Fitting a nanobody to a Malassezia COX assembly protein

A helical protein surface poses an awkward chemical problem: greasy side chains sit among polar and charged ones, and a binder has to bury the former without stranding the latter. The target here was a COX assembly mitochondrial protein from Malassezia, possibly just one domain of it, and the binder was a nanobody. The structures and binding effects are all computed estimates that would need confirming at the bench.

Target sequence: MSSTSQQVLSNREYDTLVKEKRLEAYKKCDPIVQEFVACTKEYMLSVGWACKEQSQKMRECLHQYMNPESLLEAEKEYLRTHRKLARTS

Starting nanobody: QVQLVESGGGLVQAGGSLRLSCAASGAVARLASMTWFRQAPGKEREFVAAVNLLDGSTTYLPSVKGRFTISRDNAKNTVYLQMSSLKPEDTAVYYCGGSEFPPTPPPEFYDYWGQGTQVTVSS

Backbone model:
């Protein structure tokens, strides 16, 4: 079974989708992101270990919404709703 | 992955201007921040200016605010640093850093780096 249709996002569409997903992730993770940003403001330069826990918590929260599986699912849903050919039956 | 390439550095007299470019390629949709840092000999890498690629907001090191402007061209996946009223203390290698996370001052939270471009400001 082979695909011969427009079953992929354009680069522009994909970029837009990823940016929208990142914005959603930041909103969902806002308190944790704000804790990380606040930590980094106290340590303008070399802060590697000083904010490591906050960085890890933030990375984990954002990855919940931005992991490759979640992005692939969003891509498939976009194609299903914008590119799926409807057959009249 | 993401590749970052800086350009536009050079030698300029005090009071002069330069425009630096950072072109991103590869998996660029993963980036949420592109940030300029600089490093003078014997000093730590210092935050200069950042753009949040999701909402377009910008942040500047206080000592360069009003003199430097960060901007972007989404069609080219390129971020620019327009530097004006340059001073000898702006002399440094300028680096472009990229991250999947919001822009932050500490350089260790950036996963992608360019090679750097030298800016030298003579008196």
């Amino acid at each position: 079974m082979s695909s011969t249709s427009q079953q992929v996002l354009s680069n522009r569409e994909y970029d837009t989708l990823v940016k929208e997903k990142r914005l959603e992730a930041y909103k969902k993770c806002d308190p944790i992101v704000q804790e990380f940003v606040a930590c980094t403001k106290e340590y303008m330069l070399s802060v590697g270990w000083a904010c490591k826990e906050q960085s890890q918590k933030m990375r984990e929260c954002l990855h919940q919404y931005m992991n490759p599986e979640s992005l692939l699912e969003a891509e498939k849903e976009y194609l299903r709703t914008h590119r799926k050919l409807a057959r009249t039956s | 992955q993401v590749q970052l390439v800086e350009s536009g550095g050079g030698l300029v007299q005090a009071g002069g201007s330069l425009r630096l470019s950072c072109a991103a390629s590869g998996a660029v949709a993963r980036l949420a921040s592109m940030t300029w840092f600089r490093q003078a000999p014997g000093k730590e890498r210092e935050f200069v200016a950042a753009v949040n690629l999701l909402d377009g907001s910008t942040t500047y090191l206080p000592s360069v605010k009003g003199r430097f402007t960060i901007s972007r061209d989404n069609a080219k996946n390129t971020v620019y640093l327009q530097m004006s009223s340059l001073k000898p203390e702006d002399t440094a290698v300028y680096y472009c850093g990229g991250s999947e996370f919001p822009p932050t001052p500490p350089p260790e939270f950036y996963d992608y780096w360019g090679q750097g471009t030298q800016v030298t400001v003579s008196s």

Numbering runs sequentially along each chain, with no antibody scheme. Mutations are always in the binder, and each variant was built on and compared with the current lead, initially the starting nanobody.

With A29->S in CDR1 and T104->V in CDR3, the binder was predicted to bind about as before. Neither version could be placed reliably on the target, so this said little about either position, and the starting sequence stayed.

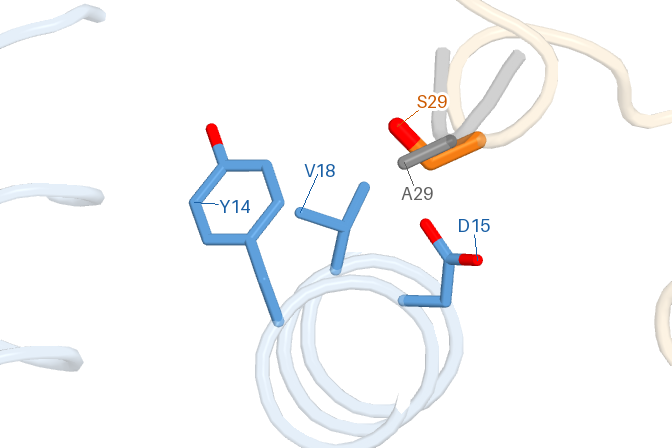
A29->S near target Y14, D15 and V18, with the old side chain gray, the new one orange and target residues blue. Here and below, any dashes link polar atoms that lie close in one sampled model; the text follows the consensus of the predictions, so the two can differ.

When T104->A and P106->W were introduced in CDR3, the predicted verdict was a large improvement. A credible pose appeared, with W106 lying against target T40, Y43, G48 and C51 and hydrogen bonding to the backbone of target S46. A104 only grazed target F36 and T40. Glycine leaves room on a surface that a broad indole can cover, which suggested a role for W106, though this pair could not separate the mutations. Both went into the current lead.

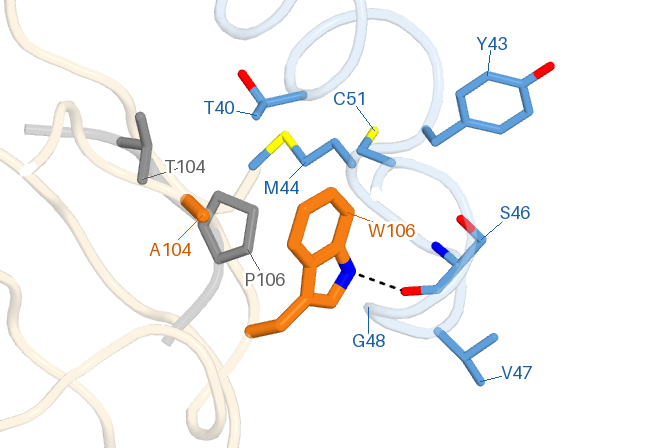
P106->W and T104->A, with target T40, Y43, S46, G48 and C51.

L31->F in CDR1 came out roughly neutral for predicted binding. Leucine had just brushed target R22, whereas F31 made a backbone hydrogen bond to it. Elsewhere, binder P62 picked up target M44 and binder W106 picked up target W49. These contacts brought no clear advantage, and the mutation was not kept.

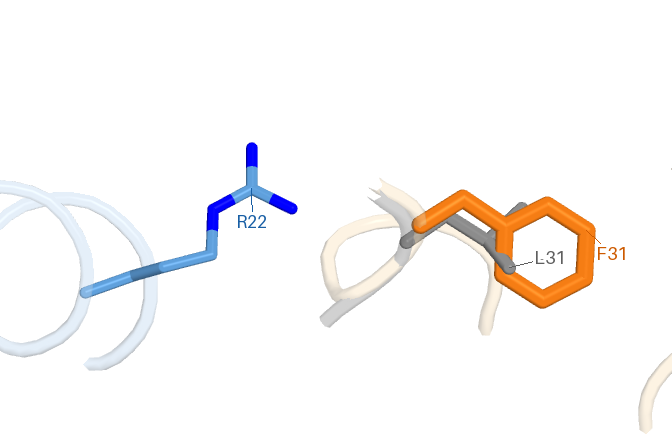
L31->F beside target R22.

All told, the F109->R variant was predicted to bind far more weakly. In CDR3, F109 had rested against target F36, and with arginine there was no dependable pose. Replacing an aromatic partner with a charge probably spoiled a hydrophobic contact.

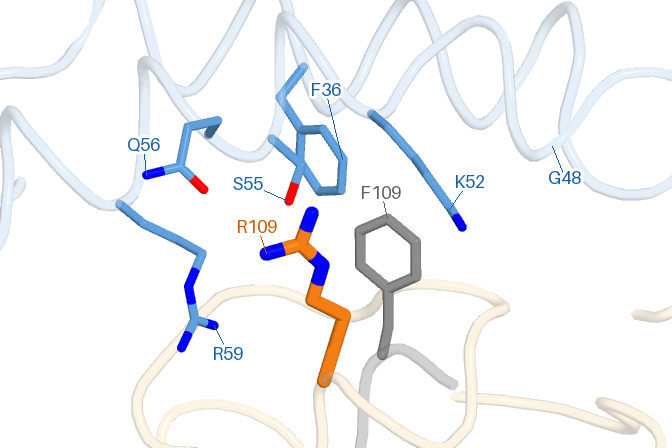
F109->R, with target F36, K52, S55 and R59.

P103->I, also in CDR3, was expected to weaken the complex. Both side chains made only glancing contact with target F36 and T40, and binder P105 even gained contact with T40. The contacts did not explain the loss, although proline may have helped hold the loop's shape.

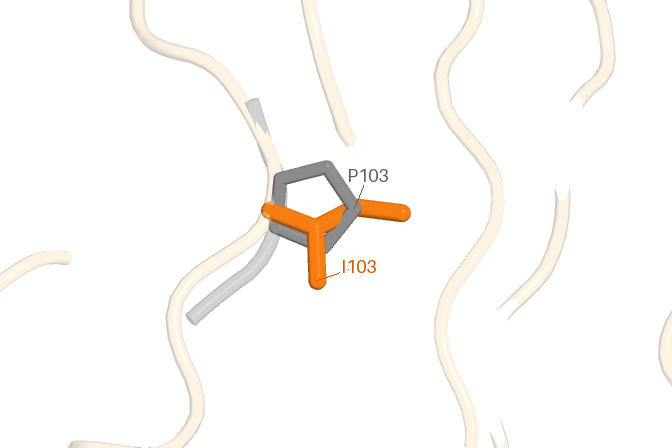
P103->I, with no target residue near enough to draw.

With F101->D and W106->G together, the binder was modelled as binding much more loosely. F101 in CDR3 had nestled against target M58, R59 and L62, while W106 had covered the patch around target G48. The variant had no reliable pose. Both mutations removed a large hydrophobic surface, so the blame could not be divided.

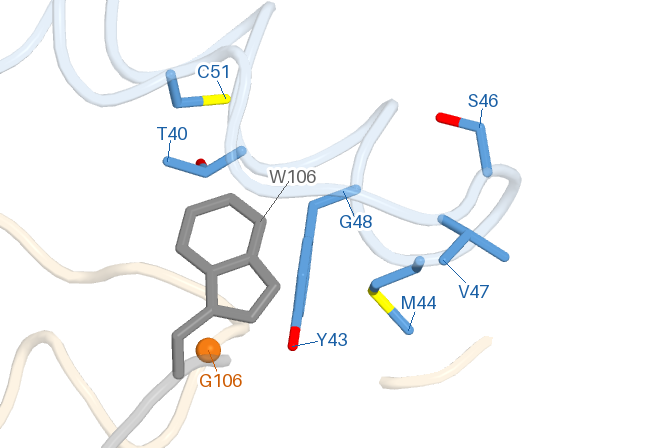
W106->G, with target T40, Y43, S46, G48 and C51.

Introducing R30->S in CDR1 impaired predicted binding. The backbone hydrogen bond to target R22 survived, as it needs no particular side chain, but binder P102 lost touch with target V37. The effect may have been indirect, through a shift in how the binder sat.

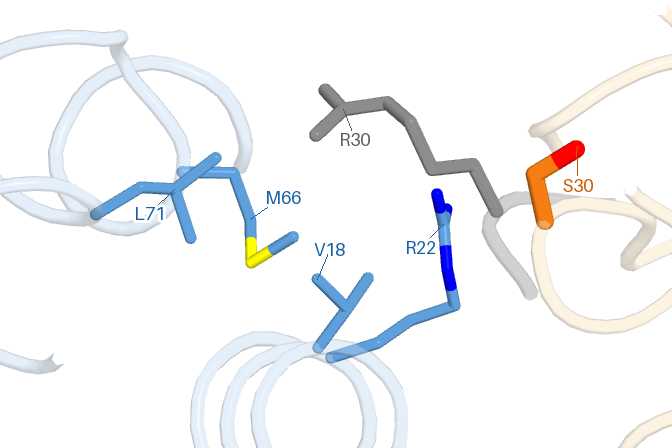
R30->S, with target V18, R22, M66 and L71.

W106->M was strongly unfavorable in the prediction. Methionine still reached target G48, but gave up T40, Y43, C51 and the hydrogen bond to the S46 backbone. This single mutation showed that W106 mattered in its own right. A slim, flexible hydrophobe apparently could not replace the flat ring and its NH donor.

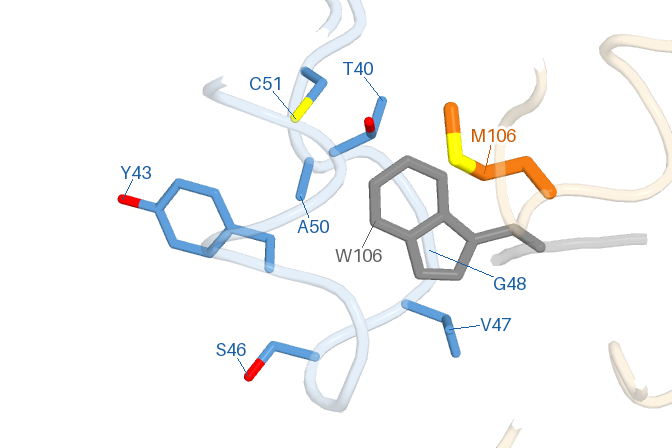
W106->M, with target T40, Y43, S46, G48 and C51.

Overall, the L54->N variant was computed to bind more strongly. Leucine at this CDR2 position had leaned on target Y26. Asparagine instead hydrogen bonded to target R22 and lay against L23, while binder P62 gained contact with target M44. A small amide plausibly suited the neighboring arginine better than a purely greasy group did. This became the current lead.

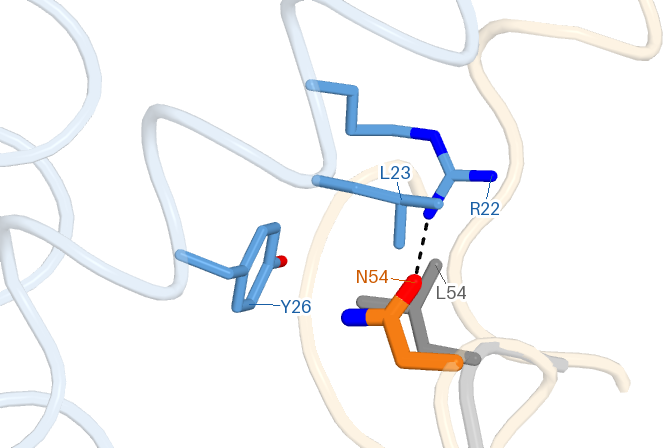
L54->N, with target R22, L23 and Y26.

L31->F, now on the N54 background, was expected to strengthen the complex. Residue 31 made the same backbone hydrogen bond to target R22 either way. The gain appeared next door, where binder R30 settled against target V18 and M66 and hydrogen bonded to the M66 backbone. Phenylalanine may have repositioned CDR1, and its earlier neutral result suggested that the benefit depended on context. F31 joined the current lead.

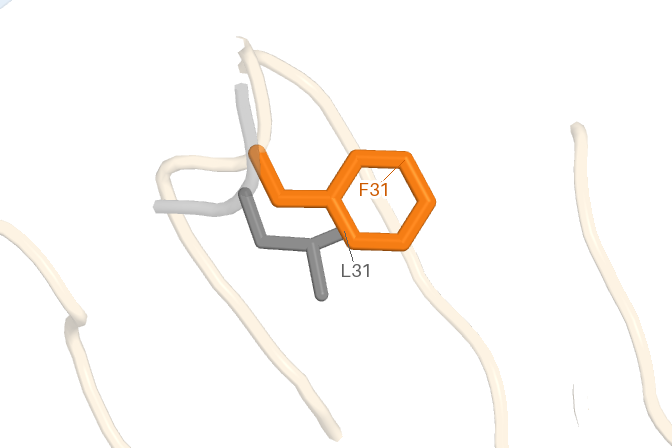
L31->F, with no target residue within drawing range.

Once E100->D and W106->L were made in CDR3, predicted binding was far looser. E100 had made a backbone hydrogen bond to target Y26, and W106 had spanned target T40, Y43, G48 and C51. No trustworthy pose remained. Losing the indole was a likely cause, given the methionine result, but the shorter acid might also have contributed.

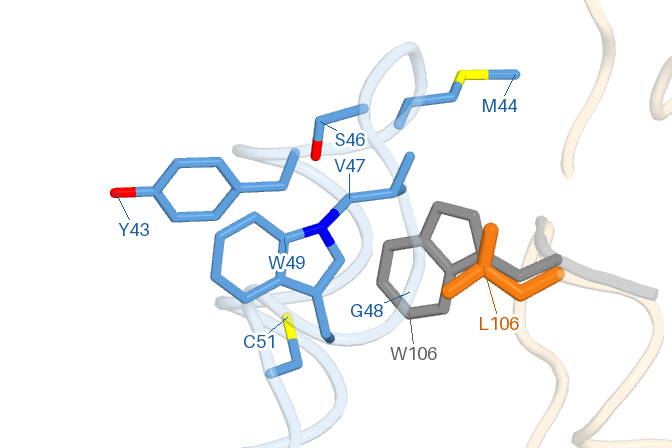
W106->L laid onto the earlier design's pose, with target Y43, M44, G48 and C51.

When F109->R was introduced into this newer lead, the predicted verdict was severe impairment. The contact with target F36 went, along with any convincing pose. The gains in CDR1 and CDR2 evidently could not make up for an arginine here.

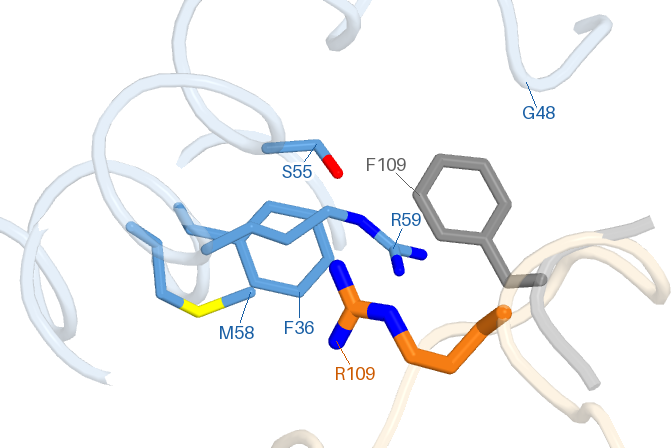
F109->R laid onto the earlier design's pose, with target F36, S55, M58 and R59.

A29->S with W106->H was very unfavorable for modelled binding. S29 kept alanine's contacts with target D15 and V18 and its backbone hydrogen bond to R22, but lost K19. H106 touched target M44 instead of the patch tryptophan had covered. The smaller, more polar ring looked the likelier culprit, though the two mutations were not separated.

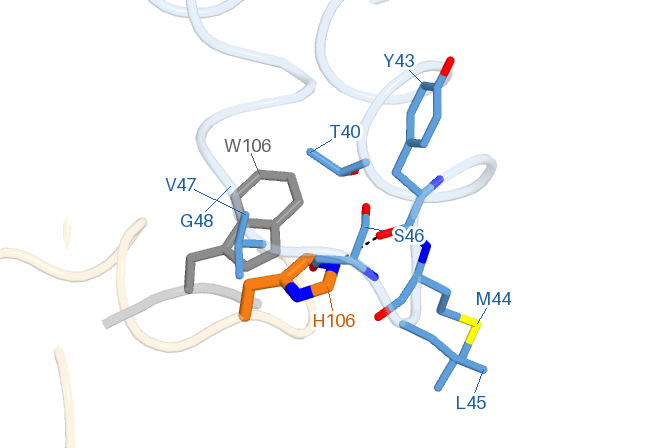
W106->H, with target T40, Y43, M44 and G48.

Taken as a whole, R30->V was predicted to bind much more weakly. Valine kept the contact with target V18 but lost both the packing against M66 and the hydrogen bond to its backbone. Like serine, it lacked arginine's reach and guanidinium donors, which probably mattered more now that M66 was engaged.

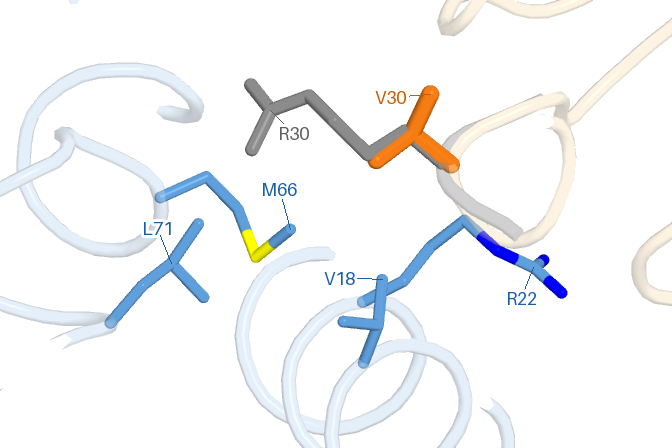
R30->V, with target V18, R22, M66 and L71.

A29->W was expected to weaken the complex. Tryptophan retained contact with target D15, V18 and K19, added a hydrogen bond to D15, and lay against R22 in place of alanine's backbone bond. Binder R30 and E100 gained backbone hydrogen bonds to R22, and E100 also formed a salt bridge with it. However, R30 lost its hold on target V18 and M66. The bulky ring seemed to have displaced a more valuable arrangement.

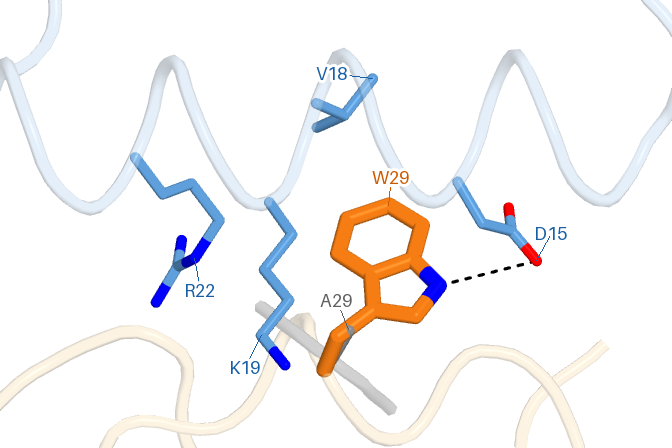
A29->W, with the old binder laid onto the new pose, and target D15, V18, K19 and R22.

With N54->F, the binder was predicted to bind far more loosely. Asparagine had by now been touching target L23 and Y26 as well as hydrogen bonding to R22. Phenylalanine kept only Y26, and binder R30 lost target M66. As with leucine, a hydrophobe apparently could not serve this partly polar spot as well.

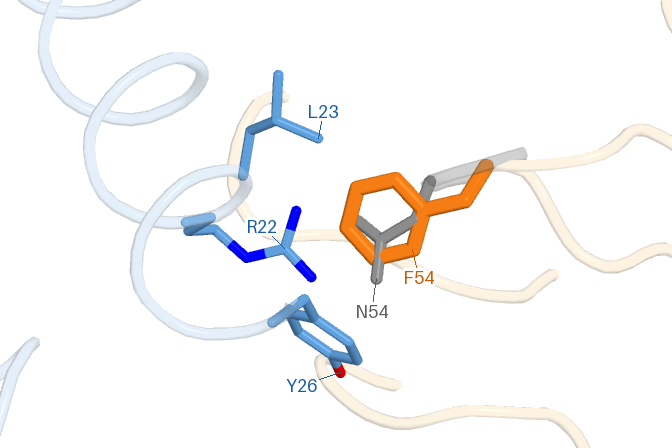
N54->F, with target R22, L23 and Y26.

Introducing F101->W and A104->Y together badly impaired predicted binding. F101 had fitted against target M58, R59 and L62, and A104 had skimmed target F36 and T40. The variant could not be placed with confidence. Both side chains grew, so crowding was plausible, but either could have been responsible.

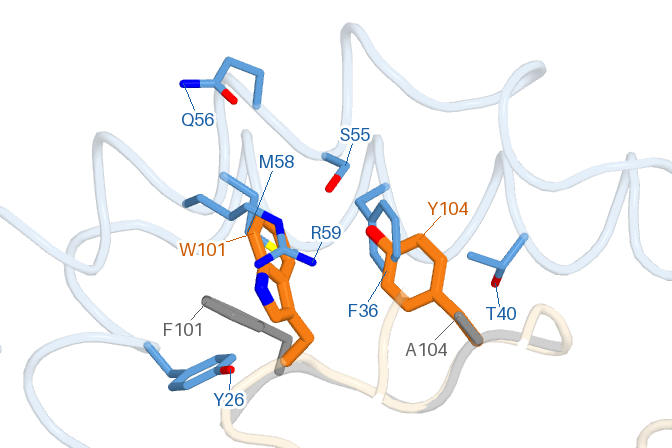
F101->W and A104->Y laid onto the earlier design's pose, with target F36, T40, M58 and R59.

The best design overall carried L31->F, L54->N, T104->A and P106->W. It had a confidently modelled interface and was predicted to bind far better than the start.

Final nanobody: QVQLVESGGGLVQAGGSLRLSCAASGAVARFASMTWFRQAPGKEREFVAAVNLNDGSTTYLPSVKGRFTISRDNAKNTVYLQMSSLKPEDTAVYYCGGSEFPPAPWPEFYDYWGQGTQVTVSS

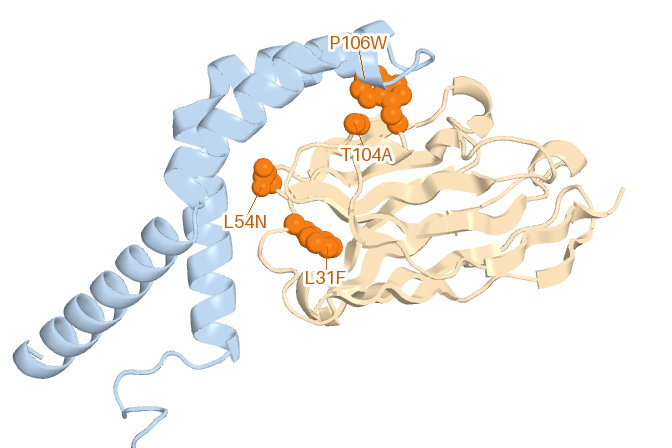
The final complex, with the target pale blue, the binder pale orange and side chains that differ from the start as orange spheres.

The predictions favored a largely hydrophobic CDR3, with tryptophan at 106 over target T40, Y43, G48 and C51, and phenylalanine at 109 against target F36. Binder F101 met target M58, R59 and L62, although it was only ever changed alongside another mutation. Binder P102 lay against target Y26, F36, V37 and M58, and binder F47, T59 and P105 gathered around target M44, but none of those positions was varied.

Around target V18, R22 and M66, the predictions favored a more polar fit: a small alanine at binder position 29, a long arginine at 30 reaching the M66 backbone, and asparagine at 54 bonding to R22. Phenylalanine at 31 helped once N54 was present, apparently indirectly. They argued against smaller side chains at 106 or 30, arginine at 109, tryptophan at 29, hydrophobes at 54, isoleucine in place of P103, and enlarging 101 and 104 together.